# Substitutions in a minibinder against an archaeal epimerase

The target is an archaeal dTDP-4-dehydrorhamnose 3,5-epimerase, an enzyme of rhamnose biosynthesis.

Target sequence: MPFEIQNTEIEDVKLIKIKKFDDERGFFEELYRNNVFHELGIKNNFNQINLSYSKKNVFRGFHFQRNPKPQGKLVTVISGRIIDYAIDLRRRSVYYKKHVCYELENGRMLFIPEGFAHGFLALEDSYVLYLATNEFDINLDSGVIYNDDELNIKLPDNIIISEKDRSLKKLNELDIDF

Starting minibinder, 65 residues: MTLAERVQQIIEEEGGPNAVLAAIMLARRAYANRKNYDKEDFDKAMKIIRKAMKKYGMYVEDEDN

Backbone model:
Amino acid sequence: MPFEIQNTEIEDVKLIKIKKFDDERGFFEELYRNNVFHELGIKNNFNQINLSYSKKNVFRGFHFQRNPKPQGKLVTVISGRIIDYAIDLRRRSVYYKKHVCYELENGRMLFIPEGFAHGFLALEDSYVLYLATNEFDINLDSGVIYNDDELNIKLPDNIIISEKDRSLKKLNELDIDF
Amino acid sequence: MTLAERVQQIIEEEGGPNAVLAAIMLARRAYANRKNYDKEDFDKAMKIIRKAMKKYGMYVEDEDN
Repeated sequence: MPFEIQNTEIEDVKLIKIKKFDDERGFFEELYRNNVFHELGIKNNFNQINLSYSKKNVFRGFHFQRNPKPQGKLVTVISGRIIDYAIDLRRRSVYYKKHVCYELENGRMLFIPEGFAHGFLALEDSYVLYLATNEFDINLDSGVIYNDDELNIKLPDNIIISEKDRSLKKLNELDIDF
Repeated sequence: MTLAERVQQIIEEEGGPNAVLAAIMLARRAYANRKNYDKEDFDKAMKIIRKAMKKYGMYVEDEDN
């Protein structure tokens, strides 16, 4: 089994450790195998691959895509190191408005289900790759402002954030129907 | 060969999205072996990968928002 999957405090969010397989030529890593992930409880199909580069202290988020095309994400780090955040926006979830966060670097991934908002803080210059369940749709793209008091997420004072992400709305101003 | 040259070779020889994914895996593995990590070579390889992703209609998230 090339993957070790661990539940997080929000059980549908999965932390994934990737195993190396060494031999005399070097090593081999498997990043994703659909059937194996399905057996481990990640039954989504991923239809889009996204690559981003973020300088140290860049924050991106908190993003989600509305129904009917919500995005689940399998987040991995090609280089660098990030803190990756998942916020449960499913109104009937016992974890509604709660979050988990994990430091990710090469060798660890985070699965964030549909109905969650996603963001990350780059702790160093980072290339981040993620697989998305539904394709991006600009008309459904949405997000929660990074400093919303309801989220209880404290970010450093020195983050670098885009104009778009700085102008996102507070959670109580959004009509979210997850 | 440098990582950038290996990435370019994979993309040129195989082509298509599968070649890009193979190149991404190679770059990720090169980063994981940090004792031989050359940041300039790695950044060049990632630029080649990004260009190929755009060429084959693969989505790349823009930094300039």

The site is a β-sheet surface, including the target's Leu51, Ile78 and Tyr127, flanked by Phe27 and Asn106. The binder covers it with its second and third helices and a strand. All structures and binding changes here are computed predictions, not observations. Each variant is compared with the baseline, the best design so far.

## Arg28→Met

Arg28→Met is predicted to diminish binding. In the binder's second helix, Arg28 forms a salt bridge with target Glu29 and rests against Leu31, Ile78 and Asn106. Methionine cannot supply that charge, which may be why the variant finds no reliable pose.

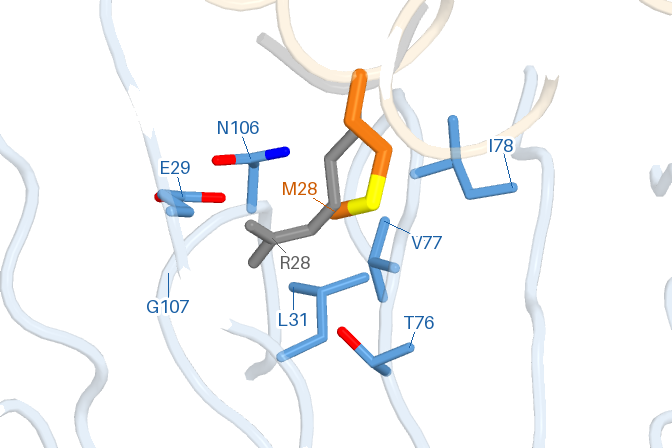
Arg28→Met near target Glu29, Leu31, Ile78 and Asn106, with the old side chain gray, the new one orange and target residues blue. Only one of the repeated predictions is pictured each time, with dashes for its possible hydrogen bonds; the text goes by what most predictions agree on, which may be fewer bonds.

## Leu21→Ile/Ala32→Ser

With Leu21→Ile/Ala32→Ser, predicted binding is about unchanged. These second-helix positions originally touch target Ile49 and Phe27, respectively. Both substitutions are modest, but the new pose is uncertain, and the baseline stays.

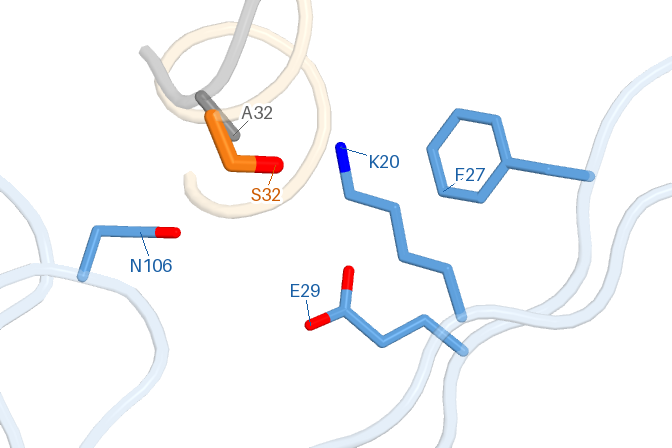
Ala32→Ser near target Phe27, Glu29 and Asn106.

## Met25→Leu/Met58→Ala

Met25→Leu/Met58→Ala is expected to give a weaker binder. Met25, in the second helix, leans on target Leu31, while the loop residue Met58 only grazes target Ile49. Both replacements have less reach, but without a dependable pose the cause is unclear.

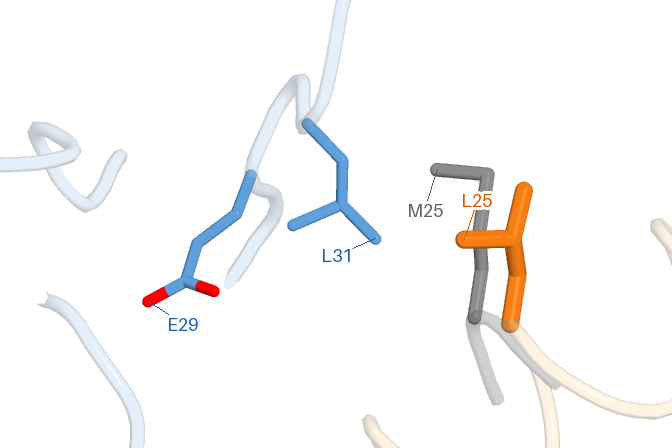
Met25→Leu beside target Glu29 and Leu31.

## Ile24→Met/Tyr31→Leu

The modelled interaction gets weaker with Ile24→Met/Tyr31→Leu. Along the second helix, Ile24 meets target Ile78, and Tyr31 lies against target Ser79 and Asn106 while hydrogen-bonding to the Gly80 backbone. Leucine lacks tyrosine's ring and hydroxyl, though either substitution could be responsible, and the variant cannot be placed with confidence.

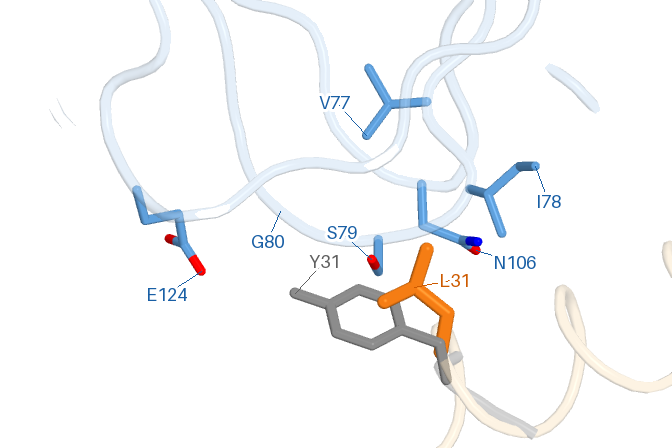
Tyr31→Leu near target Ser79, Gly80 and Asn106, with the variant laid onto the earlier design's pose.

## Met25→Glu

Met25→Glu is predicted to boost binding greatly and becomes the baseline. The pose shifts, and position 25 trades target Leu31 for Phe27. Binder Arg28 loses its salt bridge and its Leu31 contact, but reaches target Ile18 and hydrogen-bonds to Asn106. Binder Leu21 gains target Phe28. The benefit may therefore come from reseating the helix as a whole.

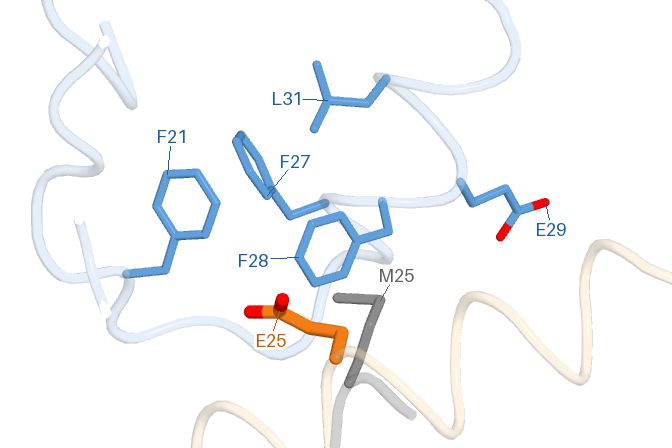
Met25→Glu among target Phe27, Phe28, Glu29 and Leu31.

## Arg28→Val

Arg28→Val is predicted to bind far worse. Arginine now spans target Ile18, Phe28 and Ile78 and hydrogen-bonds to Asn106. Short, branched valine probably cannot replace either its reach or its polar tip, and no trustworthy pose emerges.

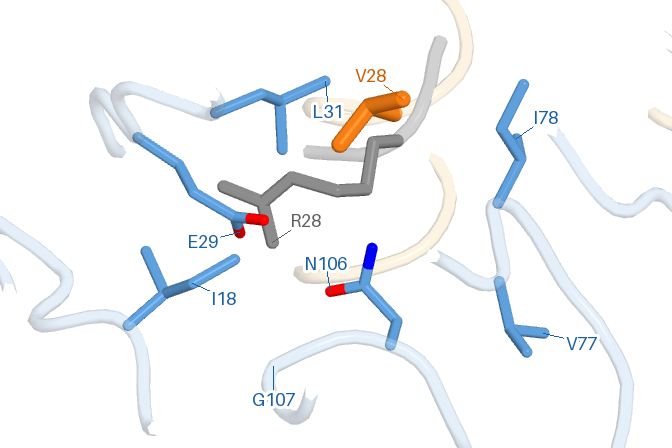
Arg28→Val near target Ile18, Ile78 and Asn106.

## Tyr59→Met

Tyr59→Met is expected to make a stronger binder and is carried forward. In the binder's strand, tyrosine touches only target Asn50. Methionine adds Gln48 and Phe136, and its backbone hydrogen-bonds with those of target Ile49 and Leu51. A slim, flexible side chain may let the strand settle against the target's sheet.

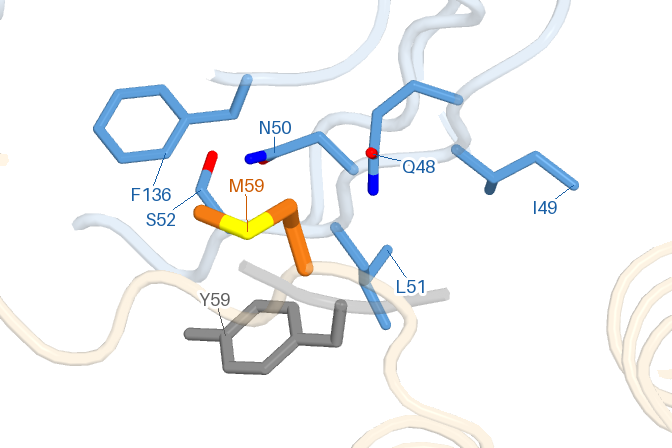
Tyr59→Met beside target Gln48, Ile49, Asn50, Leu51 and Phe136.

## Glu25→Ala/Tyr31→Leu

The modelled interaction gets much weaker with Glu25→Ala/Tyr31→Leu, and the pose becomes uncertain. Alanine removes most of a side chain that lies on target Gly26 and Phe27. Leucine again replaces the tyrosine that bonds to the target's Gly80 backbone. Their separate effects are unknown.

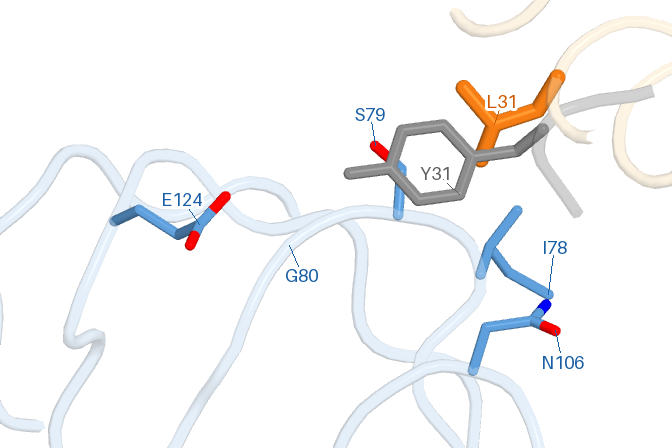
Tyr31→Leu near target Ser79, Gly80 and Asn106.

## Gly57→Leu

Gly57→Leu is predicted to diminish binding. This loop glycine has no lasting target contact, whereas leucine reaches target Ile49. Binder Arg29, Asp43 and Arg50 also gain contacts, but binder Leu21 and Met58 lose Ile49, and Ile24 loses target Ile78. The added bulk seems to displace existing packing.

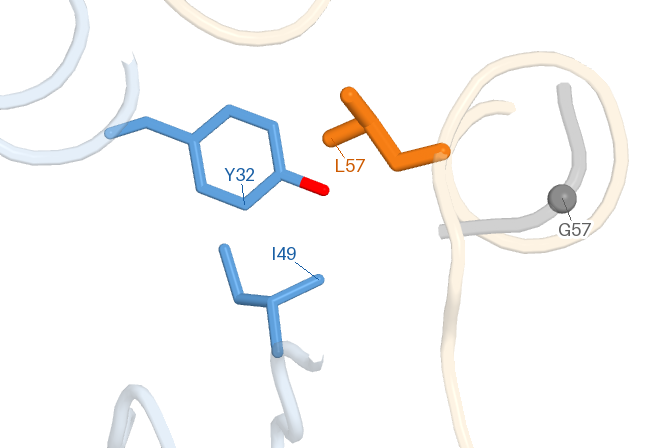
Gly57→Leu near target Tyr32 and Ile49, with the old binder laid onto the new pose.

## Arg28→Lys/Asn36→Lys

Arg28→Lys/Asn36→Lys is predicted to bind better, and both substitutions join the baseline. Like arginine, Lys28 touches target Ile78 and bonds to Asn106, but it adds Phe21 and hydrogen bonds to Thr76 and the Val77 backbone. Its compact charged tip seems to suit these acceptors.

Elsewhere, binder Arg29 bonds to the target's Asp22 backbone, Asp43 bonds to target Tyr127, and Arg50 meets target Leu51, while Leu21 loses target Phe28. Loop position 36 makes no steady contact before or after, so Lys28 is the likelier contributor, though it is not tested alone.

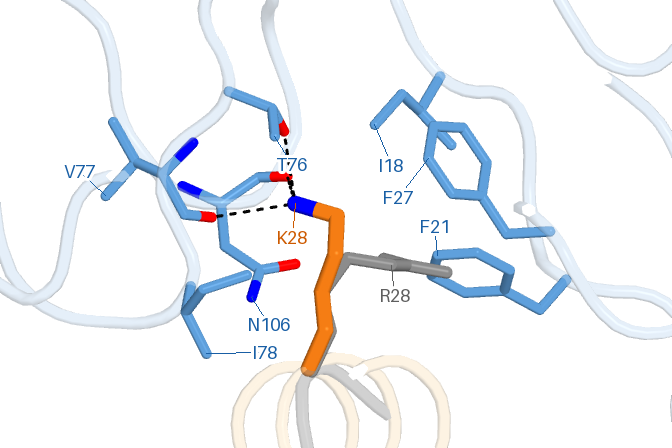
Arg28→Lys among target Phe21, Thr76, Val77, Ile78 and Asn106.

## Lys28→Tyr

Lys28→Tyr is expected to be a far weaker binder. The ring touches more of the target, including Ile18, Phe27 and Phe28, keeps a bond to Thr76 and adds one to the Gly107 backbone. However, the charge and the bonds to the target's Val77 and Asn106 backbones disappear. Extra packing apparently does not compensate.

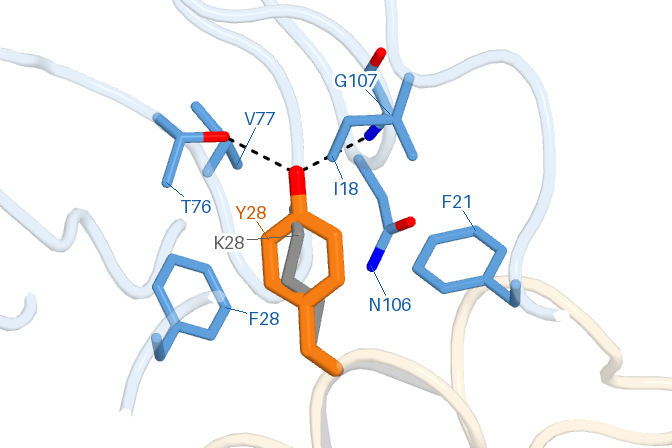
Lys28→Tyr among target Ile18, Phe21, Phe28, Thr76, Val77 and Asn106.

## Glu25→Pro

Predicted binding drops sharply with Glu25→Pro, which has no convincing pose. In this baseline, Glu25 hydrogen-bonds to the backbone of target Phe27 and Phe28. Proline has no carboxylate to accept those bonds and may also distort the helix.

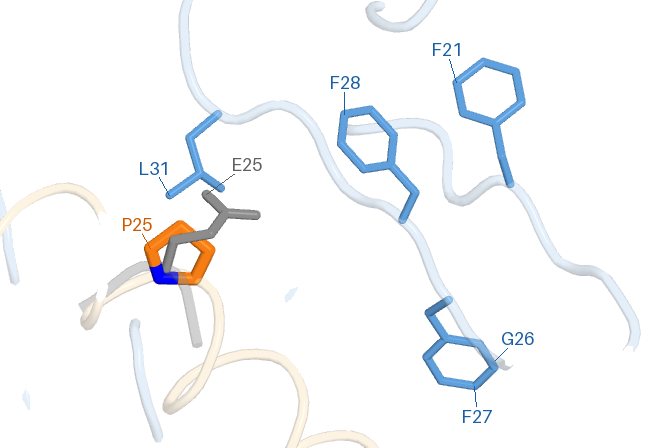
Glu25→Pro beside target Gly26, Phe27 and Phe28.

## Ile24→Leu/Lys28→Gln

Ile24→Leu/Lys28→Gln is predicted to bind worse. Leu24 keeps target Phe28 and Leu129 and adds Leu51 and Ile78. Gln28 retains the bonds to target Thr76 and Val77 but loses Phe21 and the bond to the Asn106 backbone. Binder Asp43 also releases target Tyr127. The missing charge may matter, though the leucine could contribute too.

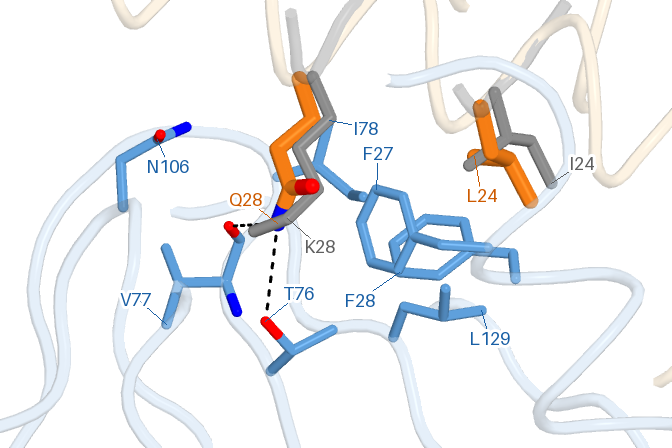
Ile24→Leu/Lys28→Gln near target Phe28, Thr76, Val77, Asn106 and Leu129.

## Met59→Leu

The modelled interaction gets weaker with Met59→Leu. Leucine keeps the packing on target Gln48, Asn50 and Phe136 and the same backbone pairing, so the contacts do not explain the loss. An unbranched chain may simply fit better.

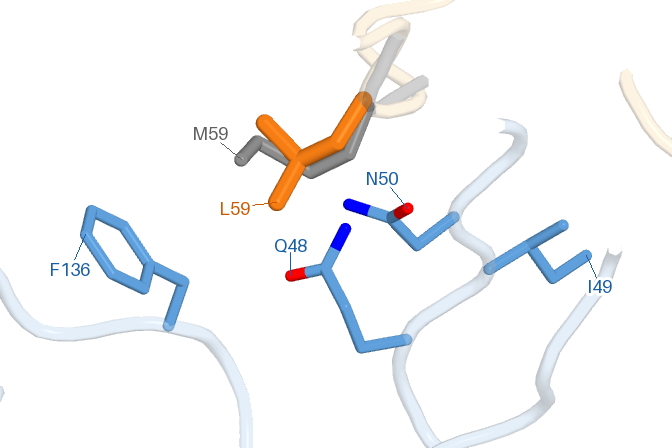
Met59→Leu beside target Gln48, Asn50 and Phe136.

## Glu25→Met/Met59→Tyr

Glu25→Met/Met59→Tyr is predicted to diminish binding severely. Restoring both starting residues removes the carboxylate that bonds to target Phe27 and Phe28 and returns a bulky ring to the binder's strand. The pose is unreliable, but the result agrees with the earlier single substitutions.

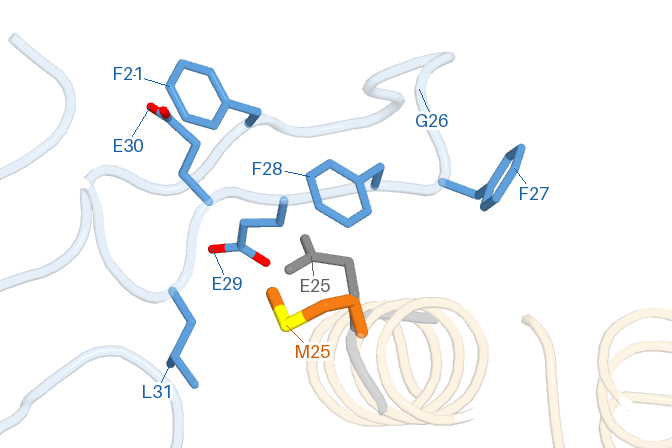
Glu25→Met near target Gly26, Phe27, Phe28 and Leu31.

## Ile24→Met/Arg50→Lys

Ile24→Met/Arg50→Lys is expected to give a much weaker binder. Met24 keeps target Leu129 but loses Phe28, while Lys50, in the third helix, touches target Leu51 as arginine does. Binder Lys28 loses its bonds to target Thr76 and Val77, and Arg29 its bond to target Asp22. This suggests a disturbed second helix, though neither substitution is isolated.

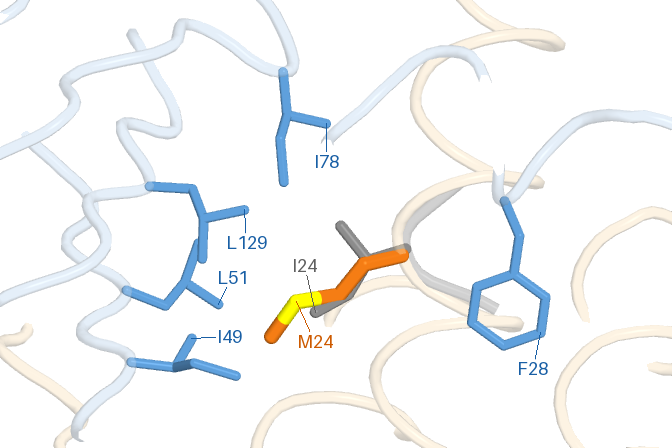
Ile24→Met near target Phe28, Leu51, Ile78 and Leu129.

## What this target wants from a binder

The best design carries Met25→Glu/Arg28→Lys/Asn36→Lys/Tyr59→Met. It has a confidently modelled interface and is predicted to bind far better than the start.

Final sequence: MTLAERVQQIIEEEGGPNAVLAAIELAKRAYANRKKYDKEDFDKAMKIIRKAMKKYGMMVEDEDN

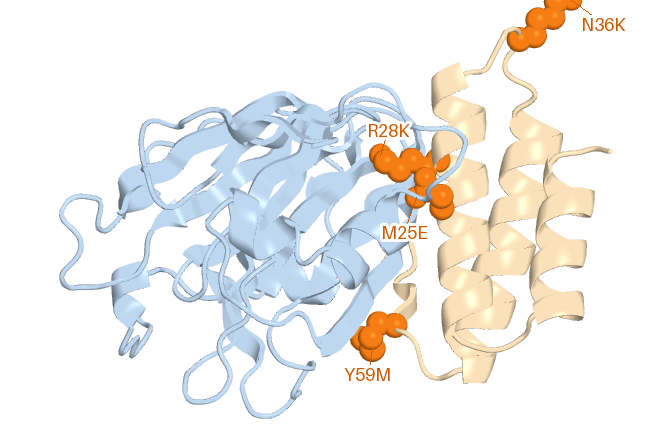
The final complex, with the target pale blue, the binder pale orange and side chains that differ from the start as orange spheres.

On the binder's second helix, the predictions favor glutamate at 25, bonding to the backbone of target Phe27 and Phe28. At 28 they favor a long, positively charged side chain, with lysine reaching target Thr76, Val77 and Asn106. On the binder's strand, they favor flexible methionine at 59, with backbone pairing that continues through Glu61 and Glu63.

Binder Ile24 and Tyr31 look worth keeping, although both are only ever changed in pairs. In the third helix, Phe42, Met46 and Met53 together cover target Leu51, Ile78 and Tyr127, and Lys39 forms a salt bridge with target Asp125, but these positions are untested.

The predictions disfavor proline or methionine at binder position 25, uncharged residues at 28, leucine at 57, and tyrosine or leucine at 59. Extra packing is not enough for a predicted gain when it costs well-placed hydrogen bonds or neighboring contacts.